User: The target is the phage XkdN-like protein from Clostridia: MAKIIDITDKLNFEQKPQIKIKDTVLTVNDEAVALLEILPKLNGNVTPETISDMCNILFDESEMQKLKKLKLNFEDFTTLVQSAVELVAGGEEPGETATLATT

The starting antibody Fv, numbered sequentially along each chain, is: VH: EVKLVESGGGLVQPGGSLRLACATSGFTFDGIQFSWVRQPPGKALEWLGFIQFTVLGETTEYSASVKGRFTISRDNSQSSLYLQMNTLRAEDSATYYCARPKSLVQDFFAYWGQGTLVTVSA VL: DIVMTQSPSSLAVSAGEKVTMNCKSSQSLQGPKSNSNFLAWYQQKPGQSPKLLIYWASYRSSGVPDRFTGSGSGTDFALTISSVQAEDLAVYYCKQSYTPPTFGGGTKLEIK

Predicted complex (target, then binder):
Amino acid sequence: MAKIIDITDKLNFEQKPQIKIKDTVLTVNDEAVALLEILPKLNGNVTPETISDMCNILFDESEMQKLKKLKLNFEDFTTLVQSAVELVAGGEEPGETATLATT
Amino acid sequence: EVKLVESGGGLVQPGGSLRLACATSGFTFDGIQFSWVRQPPGKALEWLGFIQFTVLGETTEYSASVKGRFTISRDNSQSSLYLQMNTLRAEDSATYYCARPKSLVQDFFAYWGQGTLVTVSA
Amino acid sequence: DIVMTQSPSSLAVSAGEKVTMNCKSSQSLQGPKSNSNFLAWYQQKPGQSPKLLIYWASYRSSGVPDRFTGSGSGTDFALTISSVQAEDLAVYYCKQSYTPPTFGGGTKLEIK
């Protein structure tokens, strides 16, 4: 017979990280599967296609609609994707909402 | 503002060692790949190596000219990058720069420090 | 290593003139599944650190004037300045990053 182990109490279902751009707040997909898909794309030459692919992994369709309304230029778009990668990769203080940097 | 400041340059004898530092501010250090680049006086730029950010294992790569003699490291708690230079030679005399990309486009160095001069002579 | 050859090694022009400088790589810089070429142009003014002008062969970095245009693909690349200004006095370096990065020898631009 197959055993069933309930580990619910051992897990920490925290809220997903967010990025704020002016009055817009974007929720970032921090699932482990997303991180595992993104890391190989960073570990080689990065292209516009690679950046777009990571964006579609990091933001679901509802977040993509908010993002499209911002009408970001290419450099700001890549900065946004970078900020989202940093959040899911654990490069920042826990629970902090990142702000898009223009410098 | 994004700022990178190299230090630790100076005069050193052949065969000696020197440790350069690159202090950074104005951005989130932990998620950035960094490179060291040098320029002998009056000559072209030469890439020396890079160090990846932590999630990618902080792996390093080096140019053939310095591999085995130079070591790149980072201290994320100090937002600082280091270049340990051993077995220095006259041809290592140069201005040394730290550099980083603007974003995920890691191949292109958008921000540079002012450089620190290393002179290797007897 | 990929060898980057720049030509000419130096040139002098009058302000307002058009300038083209060339960069040739010993191997293609185009990715195997991409139209992207891993080639950048850097400007270095006297006594200053390098400044990124162009990346992916033709994308202008933020704050770079429209007079700077990058072109080419594969092994042959060019940087064009459509109307040279006095402040464009610099050495221009191309750099490949398809493999471990290598720089060209530079093209020195002087203003008559």

Model: Every structure and effect described here comes from a computed prediction of the interface, not from measurement.

User: The first candidate is VH T28S/D30E/D107E with VL Y55R. VH T28 grazes target E86 and E92, VH D30 grazes target G91, VH D107 hydrogen-bonds to target N45, and framework residue VL Y55 brushes target F74 and E75. True or false: it no longer binds as well as the starting design.

Model: True, it is predicted to bind far less well, so the start remains the incumbent. No reliable pose emerges, which leaves no contacts to show which mutation is responsible.

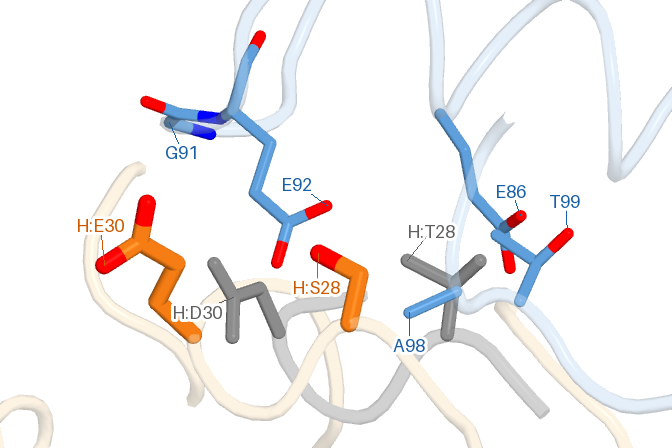
VH T28S/D30E near target E86, G91 and E92, with old side chains gray, new ones orange and target residues blue. The close-ups each come from a single predicted structure, whose polar contacts are dashed; only those that persist from model to model count as bonds in the text.

User: Next is VH Q52K/T54K in CDR-H2. VH Q52 lightly touches target L42 and N43, while VH T54 has no lasting contact. What is the impact on binding strength?

Model: Predicted binding strength increases, and this becomes the incumbent. VH K52 hydrogen-bonds to target N43, plausibly because the long lysine can bring its amine to that polar residue. VH K54 makes no steady contact, though its contribution cannot be separated out.

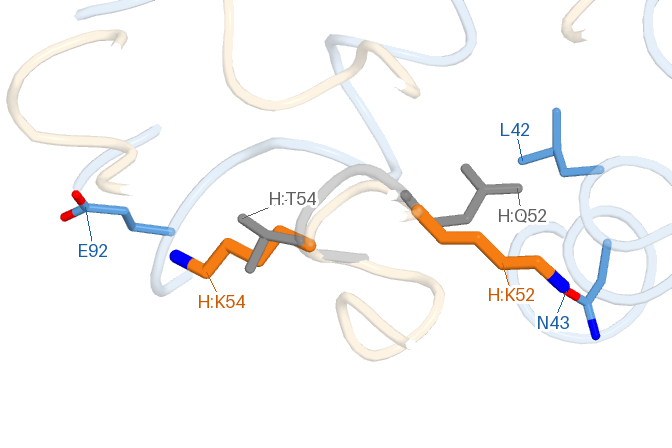
VH Q52K/T54K with target L42, N43 and E92.

User: VH T28 grazes target E86. VH L104, in CDR-H3, rests against target V81, Q82 and V85, and its backbone hydrogen-bonds to that Q82. Would VH T28K/L104P make binding worse or better?

Model: Worse, by prediction, so the incumbent stays. VH K28 has no steady contact, and VH P104 touches only target Q82, without the hydrogen bond. Proline restricts the backbone and offers less nonpolar reach, which probably loosens the fit against this helix. Elsewhere, VL S34 gains a hydrogen bond to target E49, while VL S62 loses one to target E75.

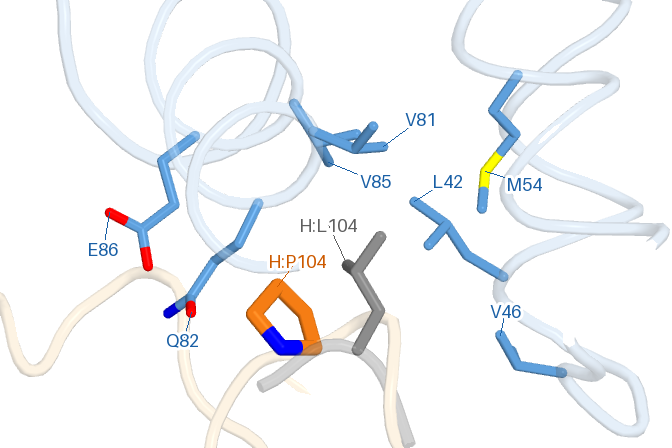
VH L104P with target L42, V81, Q82 and V85.

User: VH S103D/L104A changes that same leucine and its neighbor, which skims target T78 and Q82. Does this variant bind more tightly than the incumbent?

Model: No, far less tightly in the prediction, and it is dropped. It cannot be placed with confidence, so any reason is tentative: alanine removes most of a nonpolar side chain, and aspartate brings negative charge toward an already acidic helix.

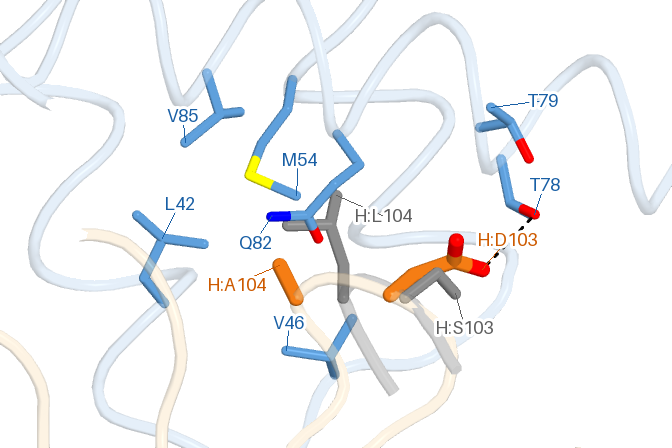
VH S103D/L104A with target L42, T78, Q82 and V85.

User: Consider VH S103I with VL Y55E. The serine skims target T78 and Q82, and the tyrosine brushes target F74. True or false: binding falls short of the incumbent's.

Model: True, predicted binding is much weaker, and the incumbent holds. There is no dependable pose. Isoleucine might crowd a spot suited to serine, or glutamate might repel target E75.

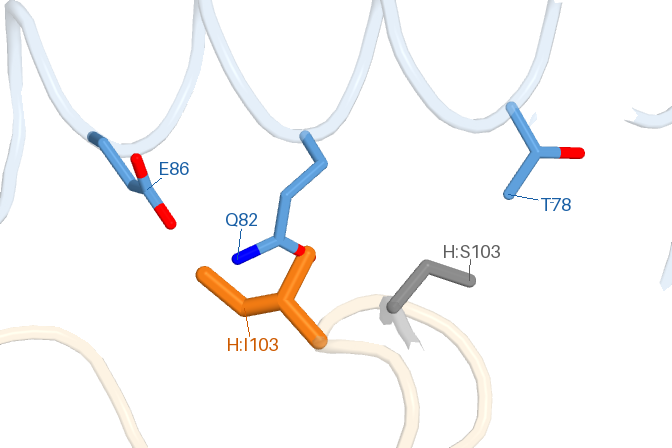
VH S103I, laid onto the earlier design's pose, with target T78, Q82 and E86.

User: VH L56 lies against target L39, L42 and N43, and VL S34 just reaches target T47. Identify the impact of VH L56Y with VL S34M.

Model: Computed binding strength decreases sharply, so neither is kept. The binding geometry is uncertain. Both replacements are larger and may not fit, but neither can be blamed alone.

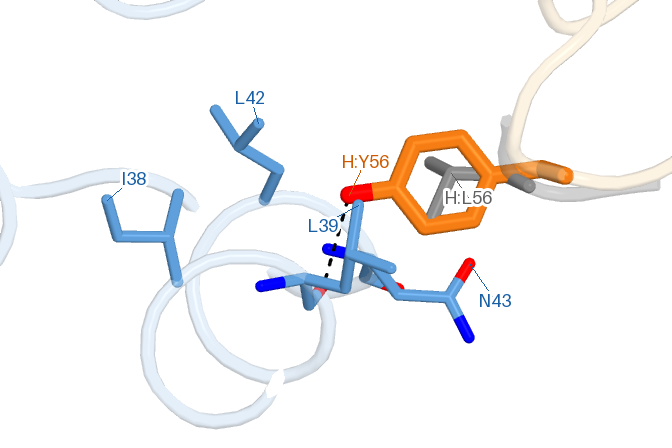
VH L56Y with target I38, L39, L42 and N43.

User: Now take VH D30T/S103N with VL W56H/Y59W. VH D30 has no steady contact, and VH S103 skims target T78 and Q82. In CDR-L2, VL W56 hydrogen-bonds to the target V46 backbone and covers target V46, T47, P48 and F74, while VL Y59 also leans on that F74. Would binding be worse or better?

Model: Far worse, as modelled, and the incumbent stands. With no trustworthy pose, the cause is open. One suspect is the loss of tryptophan, whose broad ring spans a target loop and helix that the smaller histidine may struggle to bridge.

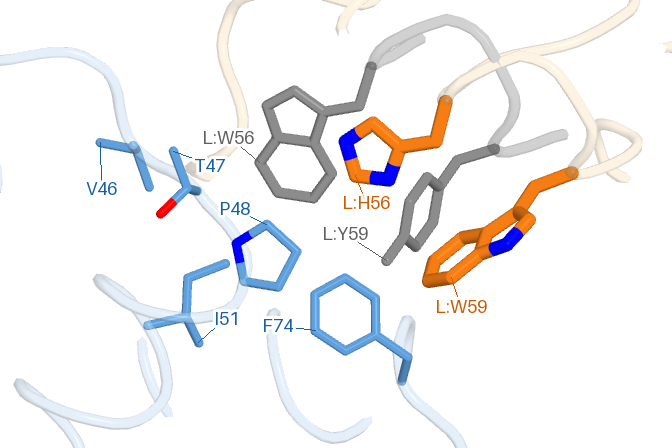
VL W56H/Y59W with target V46, T47, P48 and F74.

User: VH I32 grazes target Q82 and E86, and VH L104 sits against target V81, Q82 and V85. Does VH I32F/L104F bind more tightly than the incumbent?

Model: No, it is expected to bind less tightly and is set aside. VH F32 meets target Q82, while VH F104 keeps the backbone hydrogen bond and contacts target L42, M54, V81 and Q82. Target V46 now packs against VH V105 instead of VL W56. These contacts do not readily explain the decline.

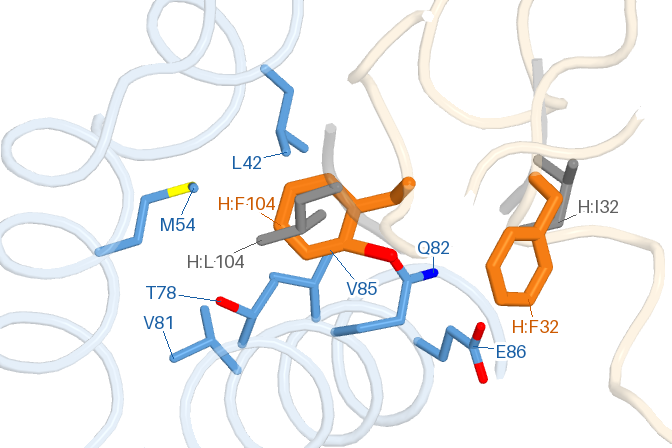
VH I32F/L104F with target L42, M54, V81 and Q82.

User: VH S103T with VL Y55D replaces the serine beside target T78 and Q82 and the tyrosine brushing target F74. True or false: this no longer binds as well as the incumbent.

Model: True, it is predicted to bind far less well and is discarded. No clear pose is found. Every candidate so far that alters VH S103 or VL Y55 fares very poorly, suggesting that light contacts can hide a structural role, although neither position is changed alone.

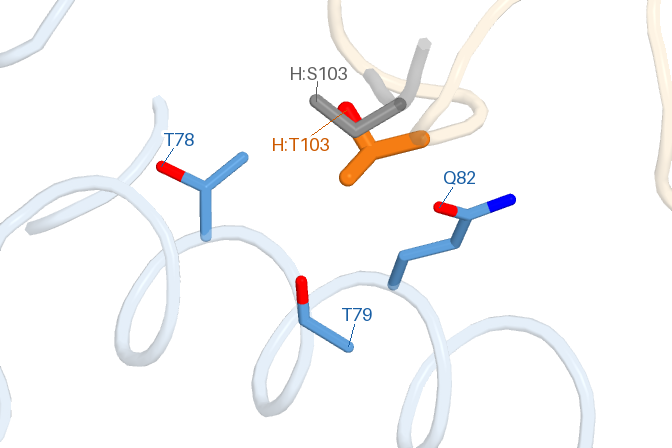
VH S103T with target T78, T79 and Q82.

User: Next is VH L104M with VL S36N/Y59R/Y98F. VH L104 contacts target V81, Q82 and V85, VL S36 meets target T47, VL Y59 leans on target F74, and the VL Y98 backbone hydrogen-bonds to target N45. What happens to binding strength?

Model: It decreases in the prediction, leaving the incumbent in place. VH M104 keeps the backbone bond and touches target L42, Q82, V85 and E86. VL N36 shifts to target P48, VL R59 stays on target F74, and VL F98 only grazes target N45. Losing that hydrogen bond, plus the one from VL S62 to target E75, may account for the drop.

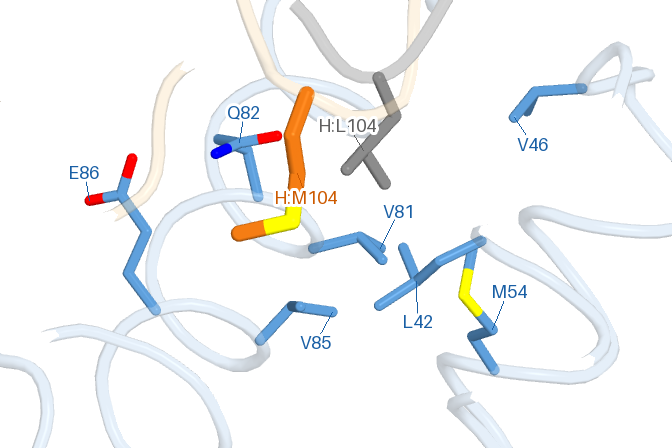
VH L104M with target L42, Q82, V85 and E86.

User: Consider VH V55L/L104M with VL G31A/F38M. VH V55 rests on target L39 and A89, VH L104 on target V81, Q82 and V85, and VL F38 on target N45 and T47. VL G31 has no stable contact. Would binding be worse or better?

Model: Better, as predicted, and all four mutations enter the incumbent. VH M104 reaches target I51, M54, T78, V81 and Q82 with its backbone bond intact, and VH L55 keeps the valine's partners. VL A31 grazes target N45 and T47, and VL M38 retains target N45. VL S34 gains a hydrogen bond to target E49, while VH F53 leaves target L42.

Flexible methionine may suit the nonpolar patch between the target's helices. However, it also appears in the previous candidate, so any benefit seems to depend on the accompanying mutations.

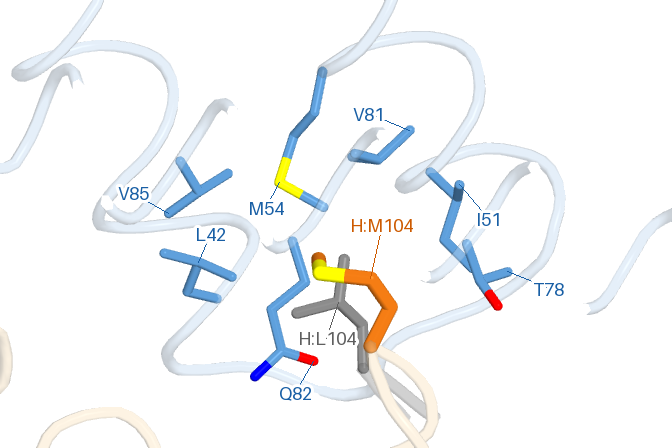
VH L104M with target I51, M54, T78, V81 and Q82.

User: In CDR-H3, VH V105 has no steady contact, while VH Q106 hydrogen-bonds to the target L42 backbone and lies against target V46. Does VH V105L/Q106I bind more tightly than the incumbent?

Model: Yes, more tightly by prediction, making it the new incumbent. VH L105 settles against target I51, M54, V81 and Q82, taking over target M54 and V81 from VH M104. VH I106 only brushes target T78, and VH K102 loses its salt bridge to target E75. Burying leucine in the nonpolar patch probably outweighs the lost polar contacts, though the two mutations are not tested separately.

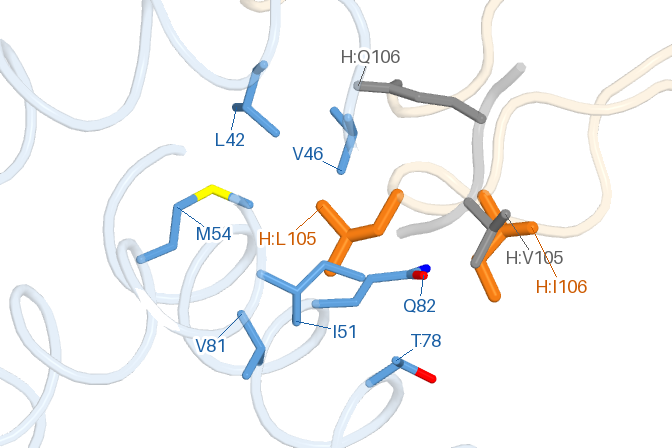
VH V105L/Q106I with target I51, M54, T78, V81 and Q82.

User: Now take VH M104E with VL K33G/M38L/S97N. VH M104 contacts target L42, Q82 and E86, with a backbone bond to that Q82. VL K33 grazes target E49, and VL M38 rests on target N45, which VL S97 just reaches. True or false: binding falls below the incumbent's.

Model: True, modelled binding is weaker, so nothing carries forward. VH E104 still touches target Q82 but loses the backbone bond and sits near target E86, where like charges probably repel. VL G33 has no steady contact, while VL L38 and VL N97 keep their predecessors' contacts. New bonds from VH K102 and VL Y55 to target E75 apparently do not compensate.

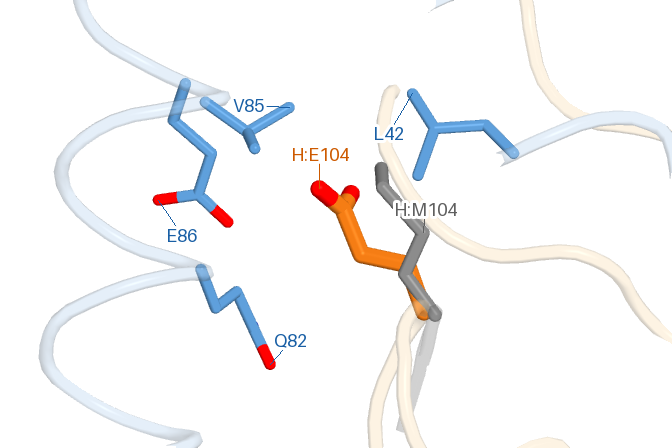
VH M104E with target L42, Q82, V85 and E86.

User: Neither VH I32 nor VH D107 holds a steady contact in the incumbent. Identify the impact of VH I32Y/D107Q.

Model: Predicted binding strength is essentially unaffected, and the incumbent stays. VH Y32 hydrogen-bonds to target Q82. VH Q107 bonds to the target L42 backbone and touches target V46, and VH K52 gains a bond to the target N43 backbone. Meanwhile, VH S103 and VL S62 lose their bonds to target Q82 and E75, respectively, so gains and losses may cancel.

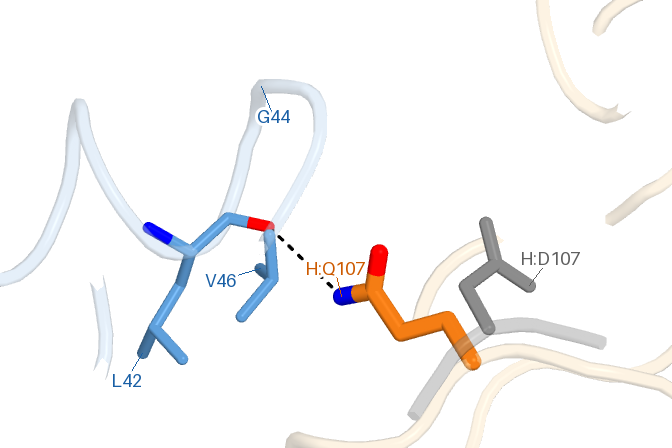
VH D107Q with target L42, G44 and V46.

User: Consider VH T28N/K52Q/F53H/L105V. VH T28 has no lasting contact, VH K52 hydrogen-bonds to target N43, VH F53 is back against target L42, and VH L105 contacts target I51, M54, V81 and Q82. Would binding be worse or better?

Model: Worse, as computed, so the incumbent remains. VH N28 bonds to target E86 and VH K102 regains its salt bridge, but VH Q52 only grazes target N43, VH H53 loses contact, and VH V105 reaches just target I51 and T78. VH L55 also leaves target L39, and VH S103 loses its bond to target Q82. Undoing two adopted mutations and thinning the nonpolar packing is the likely cost.

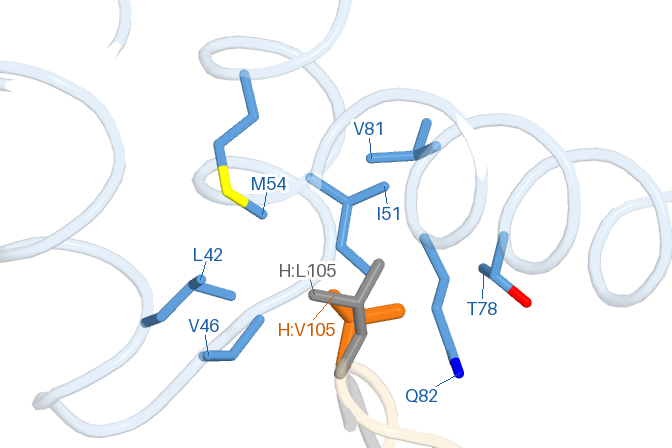
VH L105V with target I51, M54, T78, V81 and Q82.

User: Which design is best overall, and what does this target want from a binder?

Model: The best carries VH Q52K/T54K/V55L/L104M/V105L/Q106I and VL G31A/F38M: VH: EVKLVESGGGLVQPGGSLRLACATSGFTFDGIQFSWVRQPPGKALEWLGFIKFKLLGETTEYSASVKGRFTISRDNSQSSLYLQMNTLRAEDSATYYCARPKSMLIDFFAYWGQGTLVTVSA VL: DIVMTQSPSSLAVSAGEKVTMNCKSSQSLQAPKSNSNMLAWYQQKPGQSPKLLIYWASYRSSGVPDRFTGSGSGTDFALTISSVQAEDLAVYYCKQSYTPPTFGGGTKLEIK

It is predicted to bind far better than the start, with moderate confidence in the modelled interface.

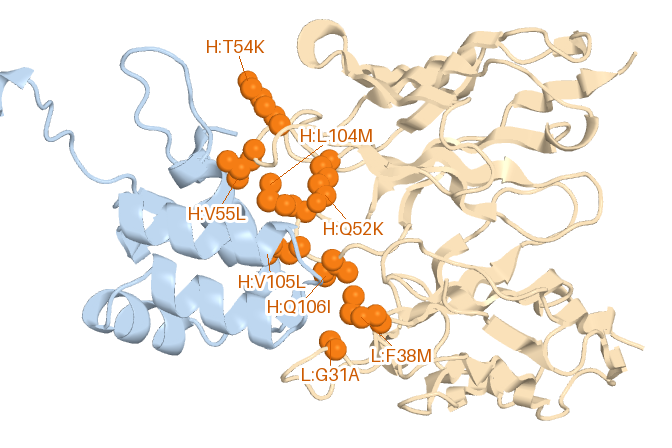
The whole final complex, with the target pale blue, the binder pale orange and side chains that differ from the start as orange spheres.

The predictions favor nonpolar side chains against the target's helices: leucine at VH 105 for target I51, M54 and V81, methionine at VH 104 with its backbone bonded to target Q82, and VH F53, L55 and L56 over target L39, L42 and A89. They favor keeping the aromatics VL W56 and Y59 on target F74, with the tryptophan also holding the target loop from V46 to P48, and VL M38 and Y98 against target N45. Polar side chains complete the interface, pairing VH K52 with target N43, VH S103 with target Q82, VL S34 with target E49, and VL S62 with target E75.

Because the mutations come in groups, the warnings are provisional. The predictions disfavor candidates that replace VH S103, put a charge at VL 55, enlarge VH L56, shrink VL W56, or place proline, alanine, phenylalanine or glutamate at VH 104.